Biochemist: The target is catalase from Heyndrickxia coagulans, possibly just one domain of it, and the binder is a nanobody.

Target sequence: MMLPDTRKVGVILGSQFNGPKVAAVVKGLQAAGVQPVIISDKAGDLKGTDGTVFEATETFLTSSSVLFDAIYAAGGQGSTPAFEKNAAQFIHEAFMHYKAIGATFDGVVFLEKANLLNQAGVVTGEDPRQFTEEFVKAIAADRHWDRRLI

Starting nanobody: QVQLQESGGGLVQTGGSLRLSCKASGRTSDIYATAWSRQAPGKQREFVASIFWDISLYYYSGSVKGRFTVSRDNAKETVYLQMNDLKPEDSAVYYCAASEDEDVDVSRLDYDYWGRGTQVTVSS

Structure prediction before any mutation:
């Protein structure tokens, strides 16, 4: 039931994502009591590398970073050329509001291009379990006020 | 407690389609995952497809990928298995299962609740 003050995480995801690893992160977020919401450039099914399927229930048009307590860039390929631009804007807006930002796998490229990797509350990692633990801690800290806006 | 009831099985020709239903009753709000498995005579029970309800995550075995689709209703009461392009190898008793464990490994068939199964027979 989602009526309590459950923290929400916007998960930016494209197709051909690393199925087992992204699924492990998303399951871990849910187990930690946060609500993952899958966001992509189109609503519908996103197929990963191993038969894993996530349904994107939001798009960059139907949603905004203001609706989420944190953003996770999980990787994968967009179905439109605007995917990278919209994802970058989504992440930038969350960053400017001092929210926790996570990225794994090919999603880390967004943080690299935006020069965000050394900022407070920005978490990356290669191991799904360790990344999830660190990201959940960042979400629990809520806002990262010692961040330098760029 | 959760009770699961499958329906929709039957006899169908090769290349045909069937839609199975799994209706859950009882304390369904505690269910994180619902899955379909199947067992043919003399064979081990095998994973077919699953859904993790609140995170919109779906898994399919390689043998059914592209032919079968799992779906659900909004109330966590019914899960469906749409089976298209059926083959004689798909003949089996199909079981619905559910887990209260968000960490369930769908491939190990380690579910908390099981239905009685429904027979699917695909004629050649």
């Amino acid at each position: 039931m989602m009526l309590p003050d459950t923290r929400k995480v916007g998960v930016i995801l494209g197709s051909q994502f690393n199925g087992p690893k992204v699924a492990a992160v998303v399951k871990g977020l849910q187990a930690a009591g946060v609500q993952p919401v899958i966001i992509s450039d189109k609503a519908g099914d996103l197929k990963g590398t191993d038969g894993t399927v996530f349904e994107a229930t939001e798009t960059f048009l139907t949603s905004s970073s203001v609706l989420f307590d944190a953003i996770y860039a999980a990787g994968g390929q967009g179905s439109t050329p605007a995917f990278e631009k919209n994802a970058a804007q989504f992440i930038h807006e969350a960053f400017m509001h001092y929210k926790a930002i996570g990225a794994t796998f090919d999603g880390v490229v967004f943080l690299e291009k935006a020069n965000l990797l050394n900022q407070a509350g920005v978490v990356t990692g290669e191991d799904p379990r360790q990344f999830t633990e660190e990201f959940v801690k960042a979400i629990a800290a809520d806002r990262h006020w010692d961040r330098r806006l760029i | 407690q959760v009770q699961l009831q499958e329906s929709g099985g039957g006899l169908v020709q090769t290349g045909g389609s069937l839609r199975l239903s799994c209706k859950a009753s009882g304390r369904t709000s505690d269910i994180y995952a619902t899955a379909w498995s199947r067992q043919a005579p003399g064979k081990q029970r095998e994973f077919v497809a699953s859904i993790f309800w609140d995170i919109s995550l779906y898994y399919y075995s390689g043998s059914v990928k592209g032919r079968f689709t799992v779906s659900r209703d909004n109330a966590k009461e019914t899960v469906y298995l749409q089976m298209n392009d059926l083959k004689p190898e798909d003949s089996a008793v199909y079981y619905c299962a559910a887990s209260e464990d968000e960490d369930v490994d769908v491939s190990r068939l380690d579910y908390d609740y099981w239905g009685r199964g429904t027979q699917v027979t695909v004629s050649s």

Where is the site?

Structural biologist: It spans a helix carrying target A23, V26, K27, Q30 and A31, and nearby strands, especially target T52 to E55. Numbering is sequential along each chain, with no antibody scheme. All structures and effects here are computed, not measured in experiments.

Biochemist: What does E102L, in the binder's CDR3, do?

Structural biologist: It is predicted to stabilize the complex. Glutamate touches target A31, while leucine rests against both A31 and Q30, and binder Y32 loosens its contact with Q30. A nonpolar side chain probably suits this helix surface better than a charge. This variant becomes the parent sequence, the best so far, against which the next edit is judged.

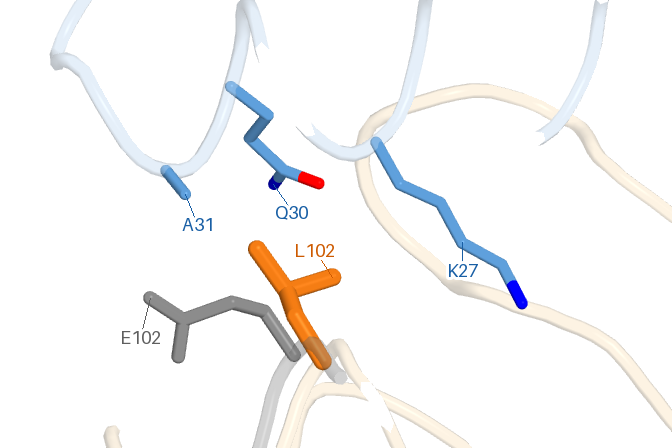
Binder edit E102L beside target K27, Q30 and A31, with the old side chain gray, the new one orange and target residues blue. Only one of the repeated predictions is pictured each time, with dashes for its possible hydrogen bonds; the text goes by what most predictions agree on, which may be fewer bonds.

Biochemist: And L57M, in CDR2?

Structural biologist: That edit is predicted to destabilize the complex, so L57 stays. Leucine fits against target A23, K27 and F54, between helix and strand. Methionine keeps those partners and adds T52, so lost contacts don't explain it. Its greater flexibility may be the cost.

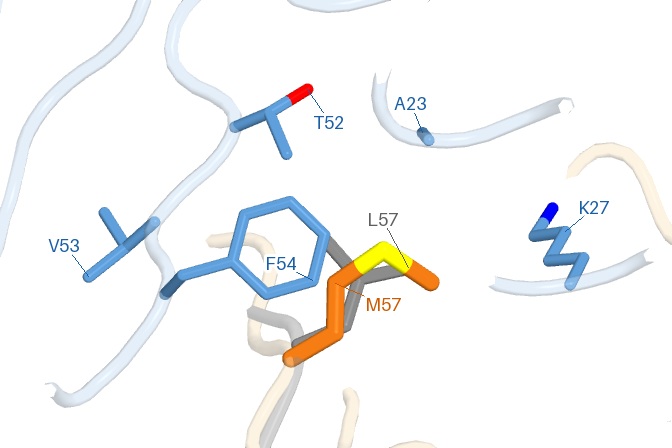
Binder edit L57M with target A23, K27, T52, V53 and F54.

Biochemist: What about Y32R in CDR1 together with Y58F in CDR2?

Structural biologist: Predicted stability is about the same, and neither is kept. Binder Y32 only grazes target Q30, and arginine finds no lasting partner. Binder F58 retains the packing and backbone hydrogen bond with target V53 but, lacking the hydroxyl, loses a hydrogen bond to target E55. That bond seems dispensable, unless the edits offset each other.

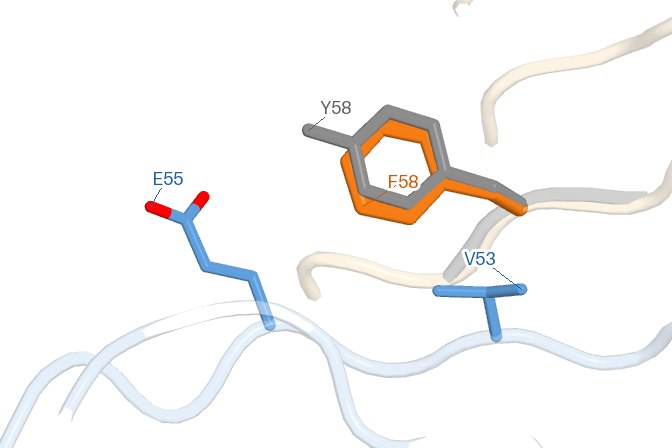
Binder edit Y58F with target V53 and E55.

Biochemist: How does the CDR2 pair L57N and Y59D fare?

Structural biologist: The prediction is a strongly destabilized complex, so both are dropped. In the parent sequence, L57 contacts target A23, K27 and F54, and Y59 lies against target T52. The variant cannot be placed reliably, so its contacts are unknown. Losing leucine's nonpolar packing is a plausible cause, but the edits aren't separated.

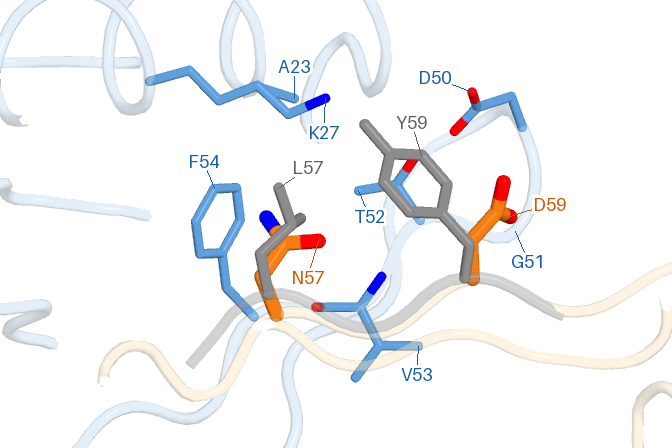
Binder edits L57N and Y59D, overlaid on the parent sequence's pose, with target A23, K27 and D50 through F54.

Biochemist: What happens with F52M and W53P, also in CDR2?

Structural biologist: Together they are predicted to stabilize the complex, and both enter the parent sequence. Binder M52 leans on target K27 just as phenylalanine does, and neither tryptophan nor proline at binder position 53 makes a steady contact. The new feature is a backbone hydrogen bond between framework Y60 and target G51. Proline might favor a useful loop shape, though neither edit can take the credit alone.

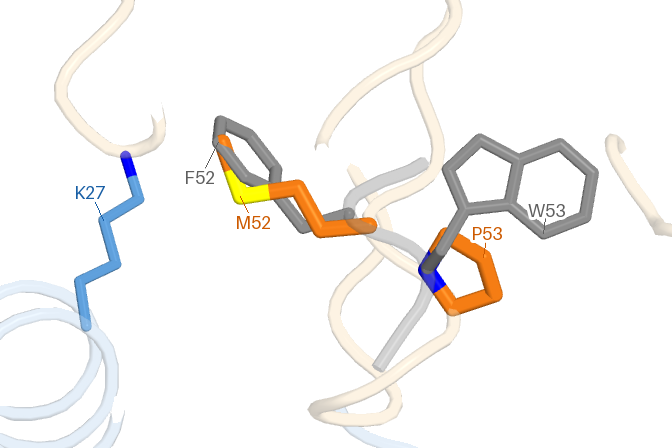
Binder edits F52M and W53P with target K27.

Biochemist: And I55S, in the same loop?

Structural biologist: It is predicted to destabilize the complex greatly. Isoleucine nestles among target V26, K27, Q30 and P36, whereas serine leaves the binder without a dependable position. Serine is probably too small and polar to fill that space. I55 stays.

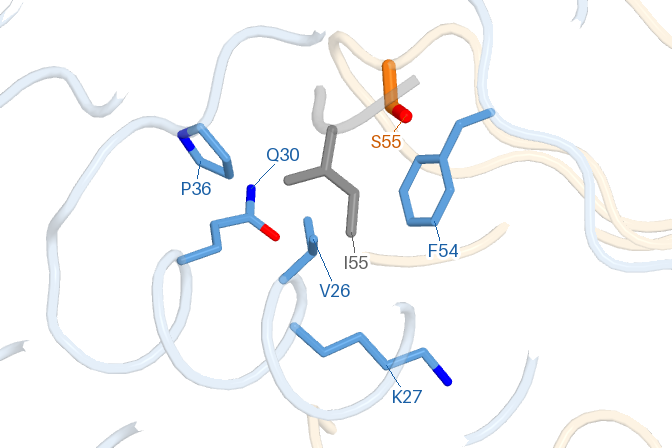
Binder edit I55S, overlaid on the parent sequence's pose, with target V26, K27, Q30, P36 and F54.

Biochemist: What does Y58K do?

Structural biologist: A more stable complex is predicted, and K58 is carried forward. Lysine preserves the packing and backbone bond with target V53, and replaces tyrosine's hydrogen bond to target E55 with salt bridges to target D45 and E55. Matching those acidic residues appears to outweigh losing the bond between binder Y60 and target G51.

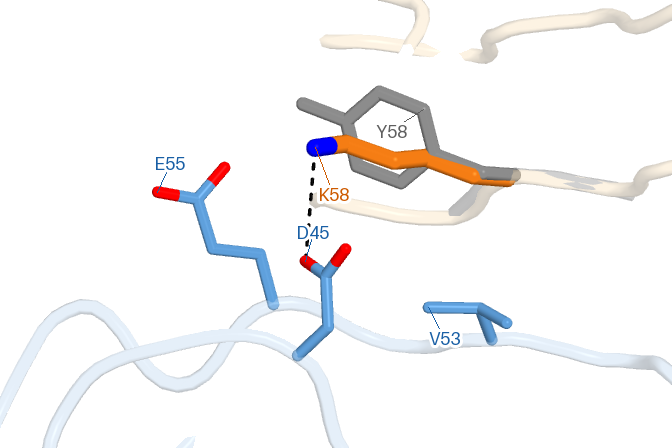
Binder edit Y58K with target D45, V53 and E55.

Biochemist: How about I55E?

Structural biologist: Strong destabilization is predicted, so the parent sequence stands. No trustworthy arrangement emerges to replace isoleucine's contacts with target V26, K27, Q30 and P36. Although K27 is positive, burying a carboxylate beside valine and proline probably costs more than any charge pairing returns.

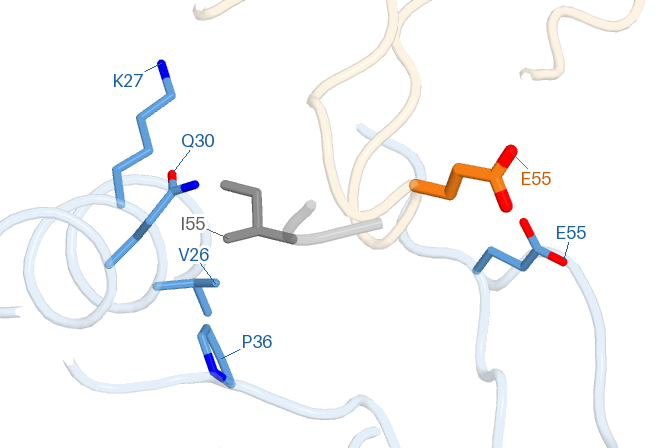
Binder edit I55E, overlaid on the parent sequence's pose, with target V26, K27, Q30, P36 and E55.

Biochemist: And the charge reversal D54K, in CDR2?

Structural biologist: It leaves predicted stability essentially unchanged and isn't adopted. Aspartate brushes target Q30 and P36, while the lysine variant has a backbone hydrogen bond to target Q35. Charge seems to matter little at this position.

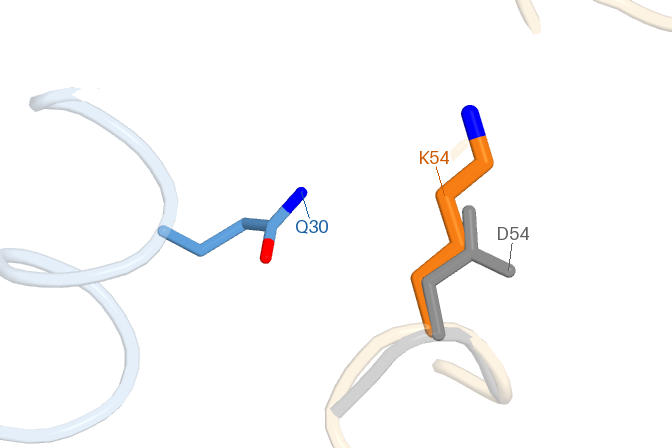
Binder edit D54K with target Q30.

Biochemist: What comes of I55N?

Structural biologist: This variant is predicted to destabilize the complex severely and is discarded. Asparagine is close to isoleucine in size, yet gives no reliable placement against target V26, K27, Q30 and P36. Taken with serine and glutamate, it suggests that this spot needs nonpolar character and that bulk alone won't do.

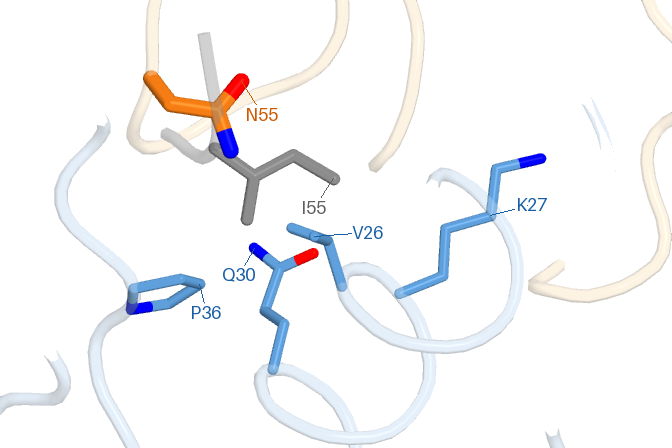
Binder edit I55N, overlaid on the parent sequence's pose, with target V26, K27, Q30 and P36.

Biochemist: What about Y32T, in CDR1?

Structural biologist: The complex is predicted to be about as stable as before, so Y32 remains. Tyrosine skims target Q30 and threonine has no consistent contact, which fits a position at the rim of the interface.

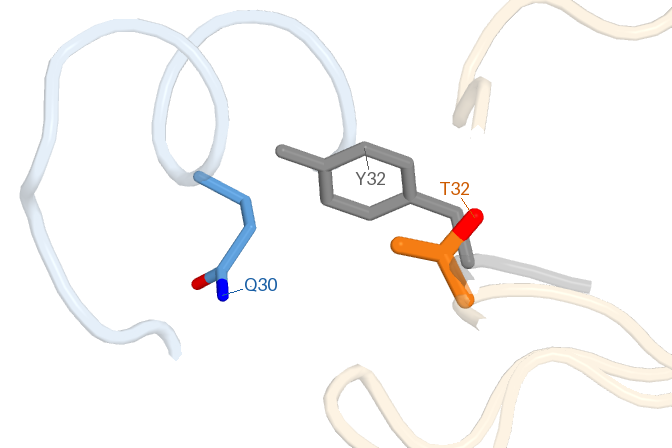
Binder edit Y32T with target Q30.

Biochemist: How do L57I in CDR2 and L102R in CDR3 do together?

Structural biologist: They are predicted to destabilize the complex by a wide margin, and both leucines stay. Binder I57 still meets target A23, K27 and F54. Binder L102 by now covers target K27, Q30 and A31, but arginine keeps only A31. That lost packing, or a positive charge near K27, could be responsible. So could isoleucine's different branching, since the same neighbors don't guarantee the same fit.

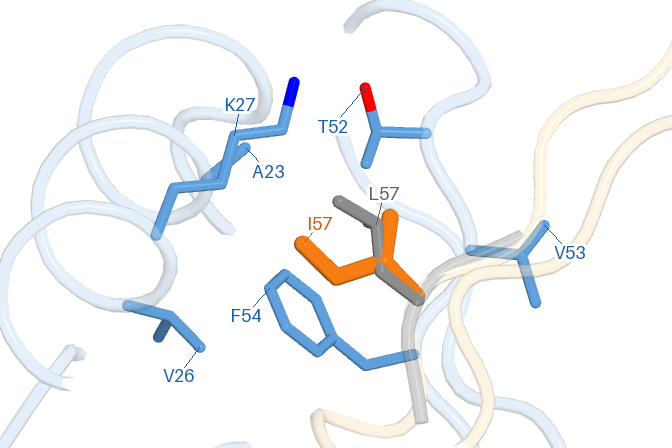
Binder edit L57I with target A23, V26, K27, T52, V53 and F54.

Biochemist: And Y59E, in CDR2?

Structural biologist: It is predicted to stabilize the complex and joins the parent sequence. Tyrosine's packing against target T52 gives way to a salt bridge with target K27. Binder Y60 regains its backbone bond with target G51, and binder V104 gains a backbone hydrogen bond to K27. Meanwhile, binder K58 loses its salt bridges and its packing against target V53, so the gains apparently outweigh those losses. The earlier acidic edit here, Y59D, is shorter and comes paired with L57N, so it says little about charge alone.

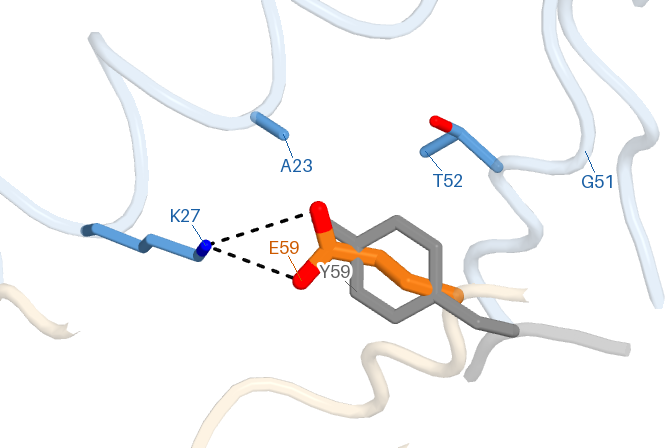
Binder edit Y59E with target A23, K27, G51 and T52.

Biochemist: What does V106T, in CDR3, do?

Structural biologist: No appreciable change in stability is predicted, and V106 stays. Valine and the similarly shaped threonine both make only glancing contact with target K27, so the hydroxyl probably has little to gain or disturb.

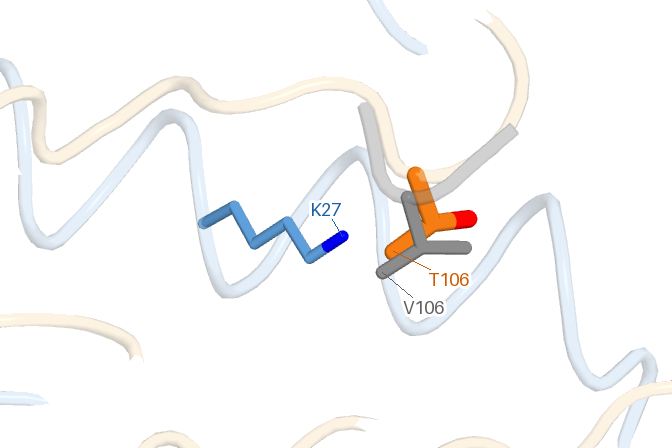
Binder edit V106T with target K27.

Biochemist: How about D54P, in CDR2?

Structural biologist: A large destabilization of the complex is predicted, so D54 is retained. In the current parent sequence, aspartate has a backbone hydrogen bond to target Q35. Proline lacks it and merely grazes target Q30. Binder V104 also loses its bond to target K27, although binder K58 recovers its salt bridge with target D45 and its packing against V53. Since lysine is tolerated here, the likely trouble is proline's constrained backbone or missing amide hydrogen.

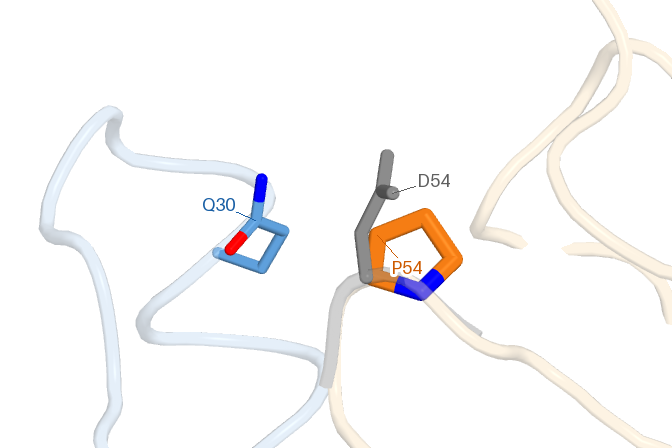
Binder edit D54P with target Q30.

Biochemist: Which design comes out best overall?

Structural biologist: The one carrying F52M, W53P, Y58K, Y59E and E102L. It is predicted to form a far more stable complex than the starting nanobody, and its interface is modelled with confidence.

Final nanobody: QVQLQESGGGLVQTGGSLRLSCKASGRTSDIYATAWSRQAPGKQREFVASIMPDISLKEYSGSVKGRFTVSRDNAKETVYLQMNDLKPEDSAVYYCAASEDLDVDVSRLDYDYWGRGTQVTVSS

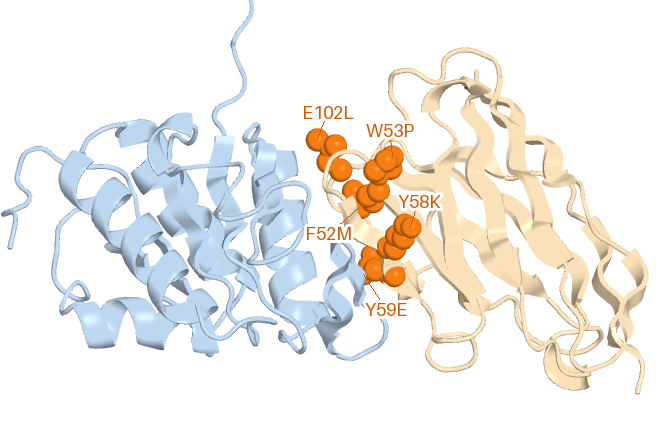
The whole final complex, with the target pale blue, the binder pale orange and side chains that differ from the start as orange spheres.

Biochemist: So what does this target want from a binder?

Structural biologist: The predictions favor a nonpolar core in CDR2, with binder I55 against target V26, K27, Q30 and P36, and binder L57 against target A23, K27 and F54. Alongside it, binder S56, K58 and Y60 pair backbone to backbone with target E55, V53 and G51. Lysine is favored over tyrosine at binder position 58 where they are compared, though its salt bridges are absent from the final model.

On the helix, they favor binder L102 over target Q30 and A31, and several partners for target K27: an acid at binder position 59, packing from M52, which arrives together with P53, and a backbone bond from V104. Binder positions 32 and 106 seem to matter little.

They argue against polar or charged residues at binder position 55, proline at 54 and methionine at 57, and against the pairs L57N with Y59D and L57I with L102R.